Engineer: The target is the Mth938-like domain-containing protein from Spirochaetota, and the site is awkward. Its loops expose tryptophans and a phenylalanine, which call for greasy or aromatic partners, yet arginines and lysines sit among them, bringing positive charge that a purely greasy surface would leave unanswered. The binder is a 94-residue minibinder.

Target sequence: MAKIDDISFAKLVSGGKVCRTTCLVFRDKIDSRWWRKTGTVYSPDDFKEVISTNPETVILGIGLLNKLTVAPETLTLFEREGIKCEVMDSQPAVDRFNALYDSGKSVVGAFHLM

Starting binder: QIELDENMSPEEVVEKLIDFAREAMKKRGEYDETAIKVLEEAVYAIVNDEIEYEDEEDEEFYIRQVAHDQGALADIFIEVLRAAFEFKRRRKKQ

Predicted structure:
């Protein structure tokens, strides 16, 4: 179960796992060692695995203190793939992810924890 | 390399490391107060045992990922975060 139990600076807890760096949360797993090409940007190439799972919605949490930017090409990619992409600060991103998760909706979240 | 005395308090270590980072950023003309706040939060958490790793590979991944998130300031973050973890290791061996 990958519902998110807690988020704070440098910490995300889900399913008994603790992530301390930017991570991907799927309904059934967490990638706690997700590496992005450019550390300050969510870029299209970063989301190949997310695309392959074909979720209805992807939530992009951009941070708590020091925010990432989302490349316009990333938004275009999700639109072309028919995936709804919602971008917000990482605390409300957790709340939104959990709401979709609790509703049984298909969702993946990316969470920047700085 | 940043030199830290094993007898320094956590508060003194945070201050010294953050002063180093501020001066390094200013020297390059790349001062970023938000980056300083992120670095200070991370150093504080490390020296107060809120962030802790038994496996050096996990510690190194953390350092590199946090630094990578900072773009051009990555090298300053790497140096400071390594110093913070080294201080904690030396204190624990006492």
């Amino acid at each position: 179960m990958a519902k998110i139990d807690d988020i704070s600076f440098a910490k995300l807890v889900s399913g008994g796992k603790v992530c301390r760096t930017t991570c991907l949360v799927f309904r059934d797993k967490i990638d706690s060692r997700w590496w992005r090409k450019t550390g300050t940007v969510y870029s299209p190439d970063d989301f190949k695995e997310v695309i392959s799972t074909n979720p209805e919605t992807v939530i992009l949490g951009i941070g708590l203190l020091n925010k990432l930017t989302v490349a316009p090409e990333t938004l275009t990619l999700f639109e072309r793939e028919g995936i709804k992409c919602e971008v917000m600060d990482s605390q409300p991103a957790v709340d939104r992810f959990n709401a979709l998760y609790d509703s049984g909706k298909s969702v993946v979240g990316a969470f920047h924890l700085m | 390399q940043i030199e830290l005395d094993e007898n320094m308090s956590p508060e003194e270590v945070v201050e010294k490391l953050i002063d180093f980072a501020r001066e390094a950023m200013k020297k390059r003309g790349e001062y970023d107060e938000t980056a300083i706040k992120v670095l200070e939060e991370a150093v504080y958490a490390i020296v107060n045992d809120e962030i802790e790793y038994e496996d050096e590979e996990d510690e190194e991944f953390y350092i590199r990922q946090v630094a990578h998130d900072q773009g051009a300031l990555a090298d300053i973050f790497i140096e400071v975060l390594r110093a913070a973890f080294e201080f904690k290791r030396r204190r624990k061996k006492q």

Analyst: No assay stands behind any of this: the structures are modelled, and each effect on binding is a computed prediction. In the starting model, two binder helices do most of the work. On helix 3, Asp58 and Asp69 form salt bridges with the target's Arg33 and Arg36, while Phe61, Gln65 and His68 lie against its Trp35. On helix 2, Val38 and Glu41 reach the target's Phe9.

Engineer: Take helix 3 first. What does Phe61→Gln/Asp69→Leu/Gln70→Leu do?

Analyst: It is predicted to bind far worse, so the parent sequence is unchanged. Before the change, Phe61 covers the target's Arg33 and Trp35, Asp69 pairs with Arg36 and touches His112, and Gln70 hydrogen-bonds to Asn66. The model can't place the variant reliably, so there are no new contacts to read. A likely factor is that leucine has no charge to offer Arg36, but the three mutations can't be separated.

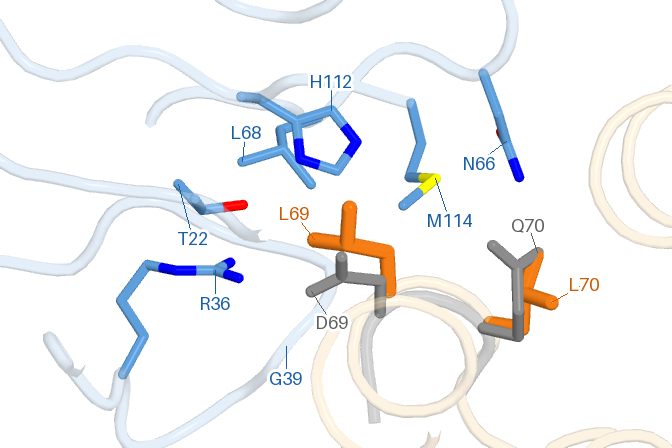
Close-up of Asp69→Leu and Gln70→Leu laid onto the earlier design's pose, old side chains gray, new ones orange, and target residues including Arg36, Asn66 and His112 blue. Each close-up shows one of several predicted models, with close polar atoms joined by dashes; the description keeps to bonds found in a majority of the models.

Engineer: And Glu41→Asp/Gln65→Tyr/Asp69→Tyr, spread over helices 2 and 3?

Analyst: Binding is again predicted to be far worse, and the parent sequence stays. Glu41 starts out against the target's Phe9, Gln65 against Thr21 and Trp35, and Asp69 in its salt bridge with Arg36. Once more the modelled complex is too uncertain to show what replaces them. Tyrosine is aromatic but carries no negative charge for Arg36, which may matter here. The round can't say how much each mutation contributes.

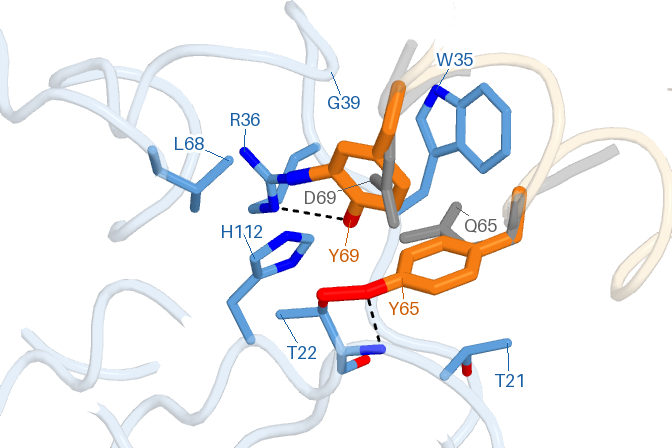
Close-up of Asp69→Tyr and Gln65→Tyr, with target residues including Thr21, Trp35, Arg36 and His112.

Engineer: Now a single mutation in the middle of helix 3: His68→Asp.

Analyst: This one is predicted to bind worse, and His68 remains in the parent sequence. The histidine rests against the target's Trp35, Thr38 and Gly39, and its side chain hydrogen-bonds to the backbone of Arg36 and Gly39. The aspartate version has no dependable modelled placement. Aspartate does bring negative charge to a basic neighborhood, but it lacks an aromatic ring to set against Trp35, and that is the probable cost.

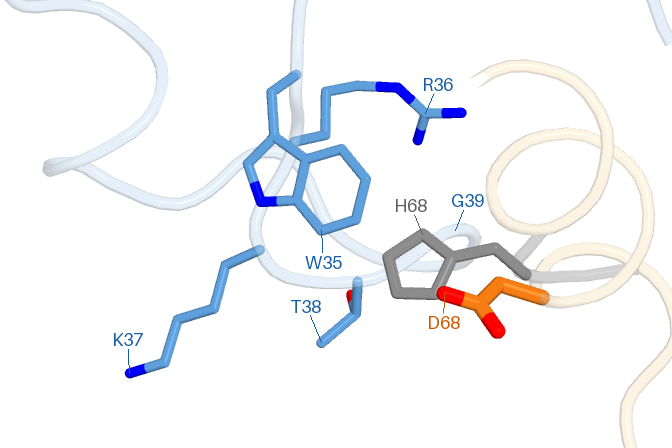
Close-up of His68→Asp, with target residues Trp35, Arg36, Lys37, Thr38 and Gly39.

Engineer: On helix 2, what about Val38→Ala/Glu41→Asp?

Analyst: The pair is predicted to bind worse, so neither mutation is kept. Val38 touches the target's Phe9, Asn66 and Met114; Ala38 holds only Phe9. Asp41 still reaches Phe9, as Glu41 did. The smaller alanine probably gives up useful greasy surface, though the shortened acid at 41 could share the blame.

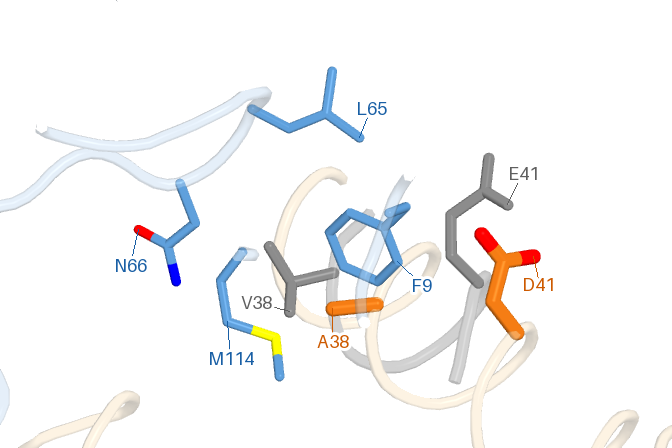
Close-up of Val38→Ala and Glu41→Asp, with target residues Phe9, Leu65, Asn66 and Met114.

Engineer: Back on helix 3, Gln65→Lys puts a positive charge close to the target's arginines. How does it fare?

Analyst: It is predicted to bind better, and Lys65 joins the parent sequence. Both side chains lie against the target's Thr21 and Trp35. The listed change is an unfavorable one: lysine's charge now sits near Arg36, which is also positive. The contacts therefore don't explain the gain, but as a lone mutation it can be credited with it.

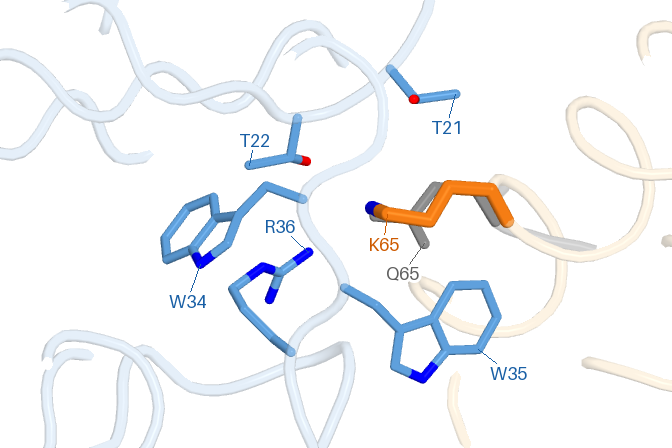
Close-up of Gln65→Lys, with target residues Thr21, Thr22, Trp34, Trp35 and Arg36.

Engineer: Would Arg64→Glu/Lys65→Arg suit the same stretch of helix?

Analyst: The prediction is far worse binding, and the parent sequence keeps Arg64 and Lys65. Residue 64 only grazes the target's Trp35, before and after. Arg65 repeats lysine's contacts with Thr21 and Trp35, along with the nearness to Arg36. Elsewhere, the binder's Asp69 loses a hydrogen bond to the target's Thr22. That loss may contribute, but it looks small beside the predicted drop, and the two mutations aren't separated.

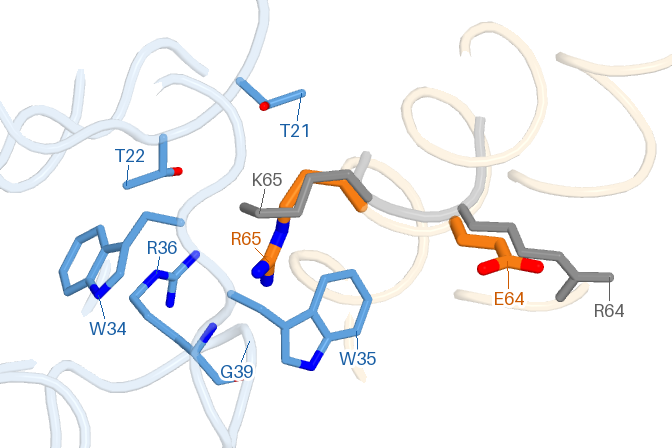
Close-up of Lys65→Arg and Arg64→Glu, with target residues including Thr21, Trp35, Arg36 and Gly39.

Engineer: Then take position 64 alone: Arg64→Leu.

Analyst: Predicted binding is worse, and Arg64 stays. Leucine makes the same slight contact with the target's Trp35. Meanwhile the binder's Lys65 gains hydrogen bonds to Thr21 and to the backbone of Thr22 and Trp34, and moves out of Arg36's way. On paper that reads as an improvement, so the contacts don't account for the result.

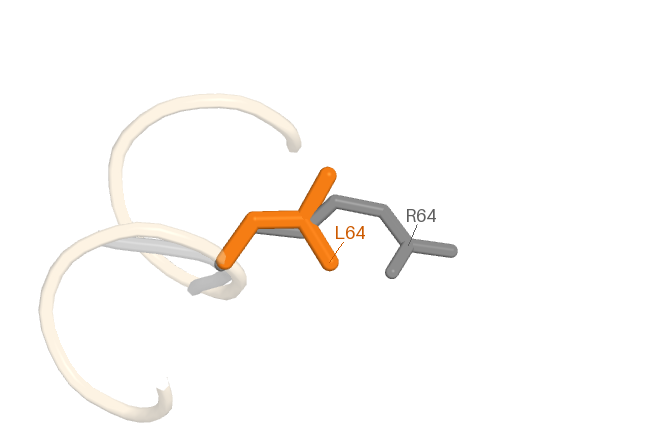
Close-up of Arg64→Leu, with no target residue close enough to be drawn.

Engineer: What about Thr34→Glu/Glu50→Asp, one on helix 2 and one in a loop?

Analyst: It comes out as predicted to bind worse, and both original residues remain. Thr34 rests against the target's Asn66, whereas Glu34 has no steady partner. Asp50 preserves the hydrogen bond that the backbone at 50 makes to the target's Arg20. Lys65 even gains hydrogen bonds to the backbone of Thr22 and Trp34. The lost touch at Asn66 is the one visible cost, so position 34 is the likelier culprit, without proof.

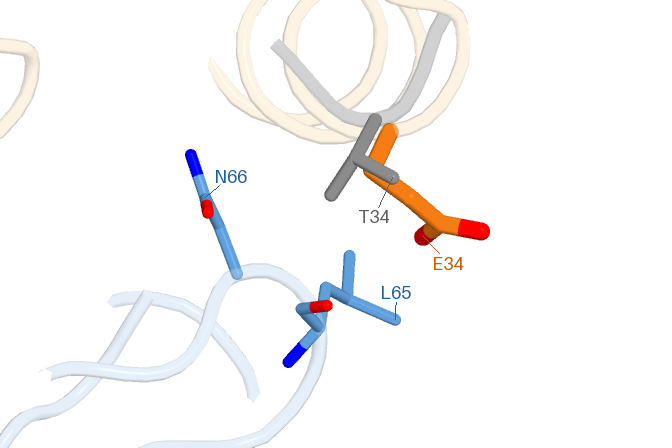
Close-up of Thr34→Glu, with target residues Leu65 and Asn66.

Engineer: Return to position 68, this time with a small, uncharged, polar residue: His68→Thr.

Analyst: This is predicted to bind far worse, and the parent sequence holds on to His68. In the current model the histidine lies against the target's Trp35 and Gly39 and hydrogen-bonds to the backbone of Arg36, Lys37 and Gly39. With threonine, the modelled complex is no longer trustworthy. Threonine can hydrogen-bond, but it is small and has no ring. Aspartate shared that lack, so the aromatic face is a reasonable suspect in both rounds.

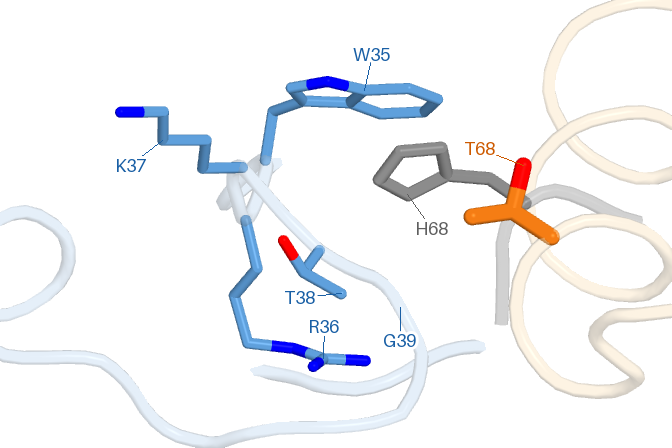
Close-up of His68→Thr, with target residues Trp35, Arg36, Lys37, Thr38 and Gly39.

Engineer: Next, Glu30→Ala/Glu41→Trp, a loop residue together with the helix 2 position facing Phe9.

Analyst: The pair is predicted to bind better, and both mutations enter the parent sequence. Residue 30 has no steady contact with the target in either form. Glu41 touched only the target's Phe9; Trp41 covers Phe9 and Ala10. A large aromatic side chain suits that greasy patch better than a charged one, so Trp41 probably helps, though the round doesn't isolate it from Ala30.

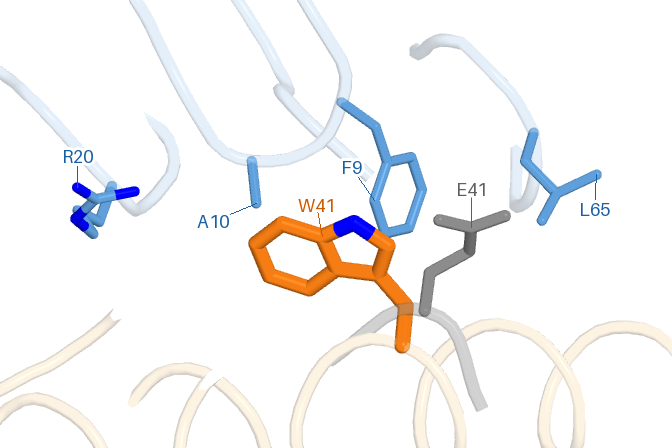
Close-up of Glu41→Trp, with target residues Phe9, Ala10, Arg20 and Leu65.

Engineer: Could tryptophan also work on helix 3, in Lys37→Gln/Asp69→Trp?

Analyst: Binding is predicted to be far worse, and neither mutation is carried forward. Gln37 keeps lysine's contact with the target's Leu65. Asp69, which bonds to Thr22, pairs with Arg36 and touches His112, gives way to a tryptophan spread over Gly39, Asn66, His112 and Met114. So contact area is gained while the salt bridge is lost. The binder's Gln70 also loses its hydrogen bond to Asn66. The likeliest reading is that surface contact doesn't make up for the missing negative charge.

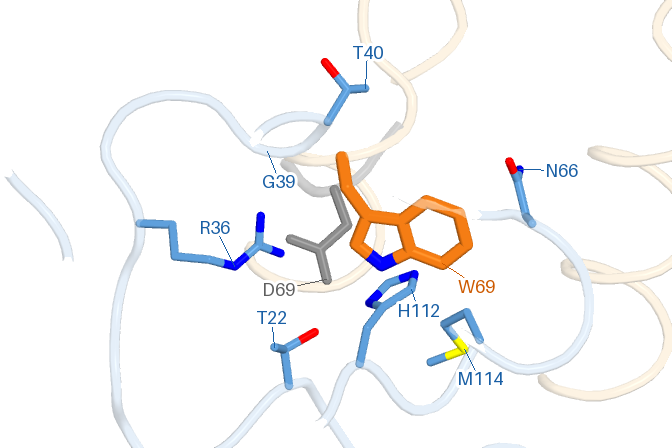
Close-up of Asp69→Trp, with target residues including Arg36, Asn66, His112 and Met114.

Engineer: Ile51→Thr/Lys65→Arg/Gly71→Glu touches two loops and helix 3. What happens?

Analyst: The triple mutation is predicted to bind far worse, and the parent sequence doesn't change. Ile51 leaves the target's Arg20, and Thr51 hydrogen-bonds to the target's Lys11 instead. Arg65 keeps lysine's contacts and adds a hydrogen bond to the backbone of Arg36. Glu71 loses a faint touch at Thr40. On helix 2, Val38 comes away from Phe9 and Trp41 from Ala10. That thinning of greasy contact may be part of the cost, but no single mutation can be blamed.

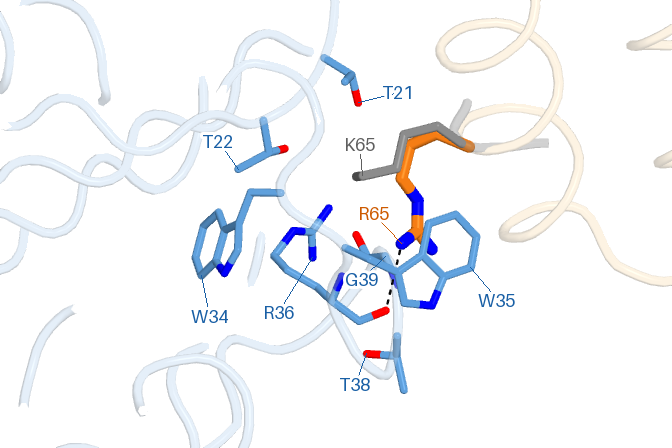
Close-up of Lys65→Arg, with target residues including Thr21, Trp35, Arg36 and Gly39.

Engineer: A subtler one near the end of helix 3: Gln70→Asn.

Analyst: It is predicted to bind about as well as the parent sequence, which keeps Gln70. Either residue hydrogen-bonds to the target's Asn66, and that shared amide chemistry probably explains the near tie. The binder's Val66 does lose its contact with Met114, with no clear effect on the prediction.

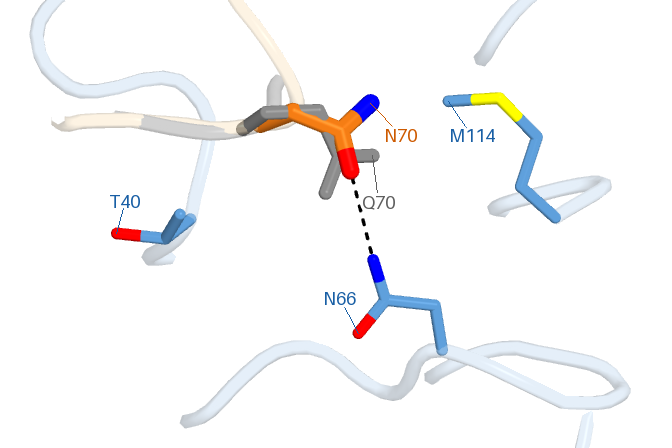
Close-up of Gln70→Asn, with target residues Thr40, Asn66 and Met114.

Engineer: Now Trp41→Met/Glu52→Val/Tyr62→Phe, across helix 2, a loop and helix 3.

Analyst: The combination is predicted to bind far better, and all three mutations become part of the parent sequence. Met41 gives up the target's Ala10 but keeps Phe9 and adds Leu65. Phe62 holds tyrosine's contacts with Arg20 and Thr21 and adds Met114. Residue 52 has no steady contact either way. Nearby, Val38 gains Leu65 and Ala42 gains Phe9. More greasy surface meeting greasy target residues is a plausible cause, but the credit can't be divided.

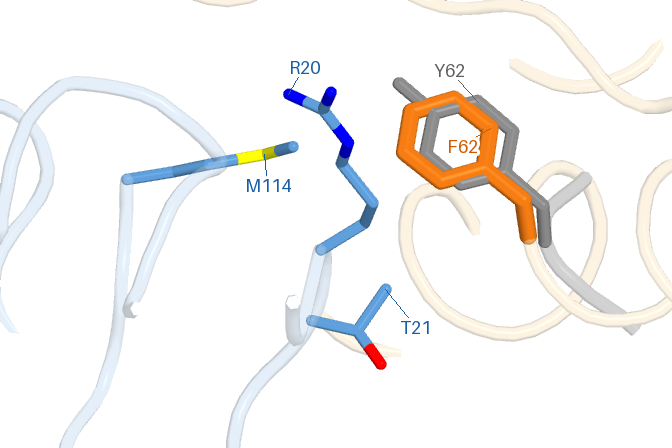
Close-up of Tyr62→Phe, with target residues Arg20, Thr21 and Met114.

Engineer: Does removing another tyrosine hydroxyl matter, in Glu3→Gly/Tyr53→Phe?

Analyst: There is little to choose between them: predicted binding is about the same, and the parent sequence stays. Residue 3 has no steady contact in either form. In its loop, Phe53 lies more firmly against the target's Arg20 than Tyr53 did, but the binder's Ile51 loses its own contact there. One may simply offset the other.

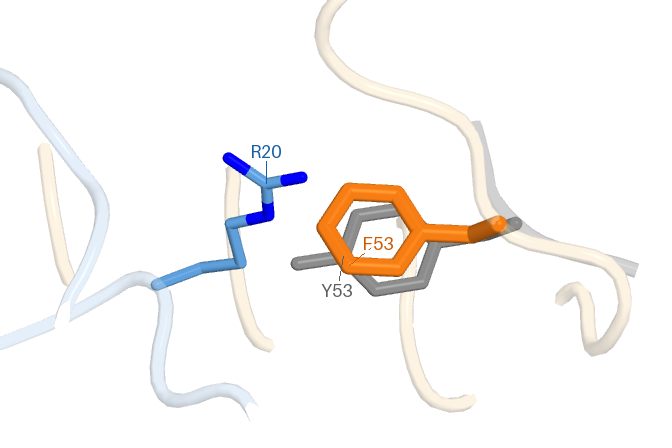
Close-up of Tyr53→Phe, with target residue Arg20.

Engineer: At the start of helix 3, what does Asp58→Pro/Phe61→Ala do?

Analyst: It is predicted to bind far worse, and both original residues are retained. Asp58 loses its salt bridge with the target's Arg33, and Phe61 its contacts with Arg33 and Trp35; neither replacement finds a steady partner. Asp69 also drops its bond to Thr22 and its contact with His112. Losing a negative charge and an aromatic ring together probably accounts for much of this, in unknown shares.

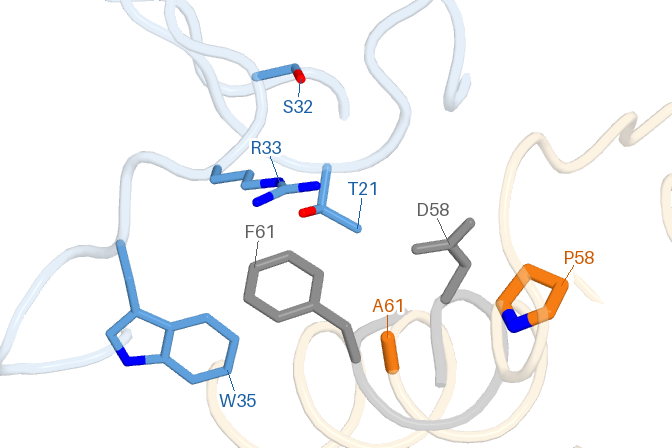
Close-up of Phe61→Ala and Asp58→Pro, with target residues Thr21, Ser32, Arg33 and Trp35.

Engineer: And Ala45→Lys/Lys92→Arg, on helices 2 and 4?

Analyst: Predicted binding hardly moves, so the parent sequence is kept. Ala45 has no steady contact, while Lys45 settles against the target's Phe9. Residue 92 stays clear of the target in both forms. The new contact brings no evident benefit, perhaps because a charged side chain is a modest partner for an aromatic ring that is already well covered.

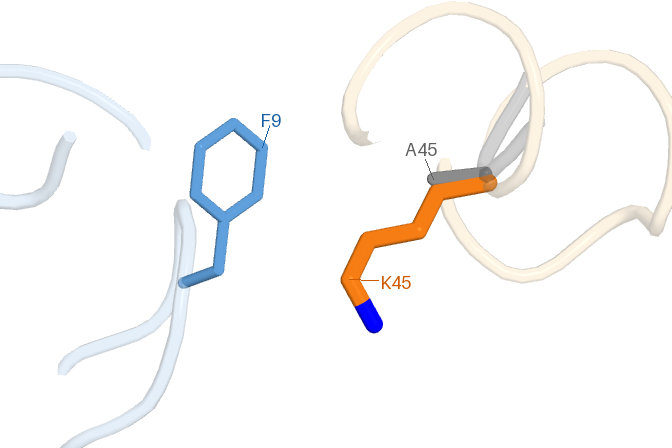
Close-up of Ala45→Lys, with target residue Phe9.

Engineer: What about Gln1→Gly/Leu73→Asn, both in loops?

Analyst: The pair is predicted to bind about the same, and it isn't adopted. None of the four side chains involved has a steady contact with the target. The binder's Asp69 loses its touch on His112, apparently at little cost. Mutations this far from the contacts would be expected to matter little.

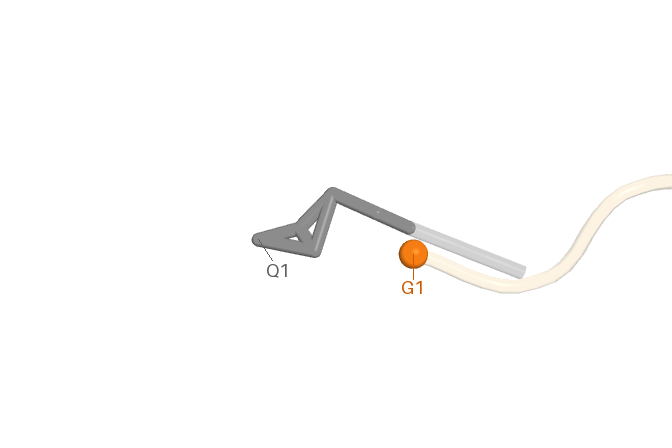
Close-up of Gln1→Gly, with no target residue close enough to be drawn.

Engineer: Where does that leave the design?

Analyst: The best sequence is the parent that came out of the Trp41→Met/Glu52→Val/Tyr62→Phe round. It differs from the start by Glu30→Ala, Glu41→Met, Glu52→Val, Tyr62→Phe and Gln65→Lys, and it is predicted to bind far better than the starting design.

Final binder: QIELDENMSPEEVVEKLIDFAREAMKKRGAYDETAIKVLEMAVYAIVNDEIVYEDEEDEEFFIRKVAHDQGALADIFIEVLRAAFEFKRRRKKQ

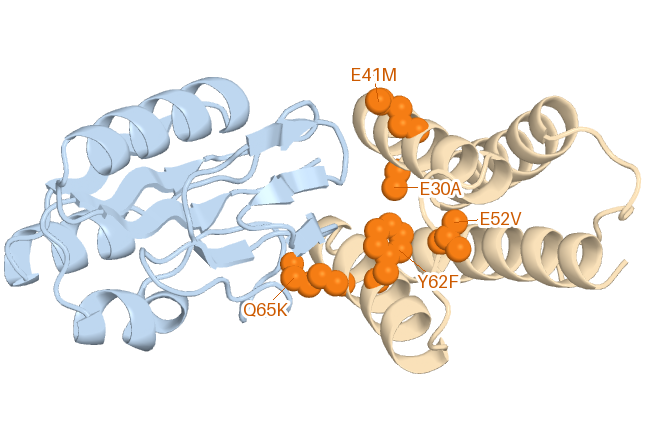
The whole final complex, target pale blue and binder pale orange, with the side chains that differ from the start shown as orange spheres.

Engineer: So what does this target want from a binder?

Analyst: The predictions favor a helix 3 that mixes acids with aromatics. Position 68 wants histidine: aspartate and threonine each fail there alone. Position 69 appears to want aspartate opposite the target's Arg36, since leucine, tyrosine and tryptophan all sit in far worse variants, though always with other mutations. Asp58 and Phe61, facing Arg33 and Trp35, look worth keeping, but their shares are unresolved.

Position 65 favors lysine over glutamine, for reasons the contacts don't show. Arginine there appears only in losing combinations, so it is unproven rather than excluded. Arg64 is best left alone despite its slight contact. Position 70 accepts either amide, glutamine or asparagine.

On helix 2, positions 38 and 41 should offer greasy surface to Phe9, Leu65 and Met114. Valine looks better than alanine at 38, and tryptophan or methionine better than an acid at 41, with phenylalanine at 62 as a likely partner; all of these were tried in company. Keep glutamate away from position 34.

Above all, avoid trading Asp69 for greasy bulk, or His68 for something small and ringless. Changes at the edges, such as positions 1, 3, 73 and 92, seem to offer little either way.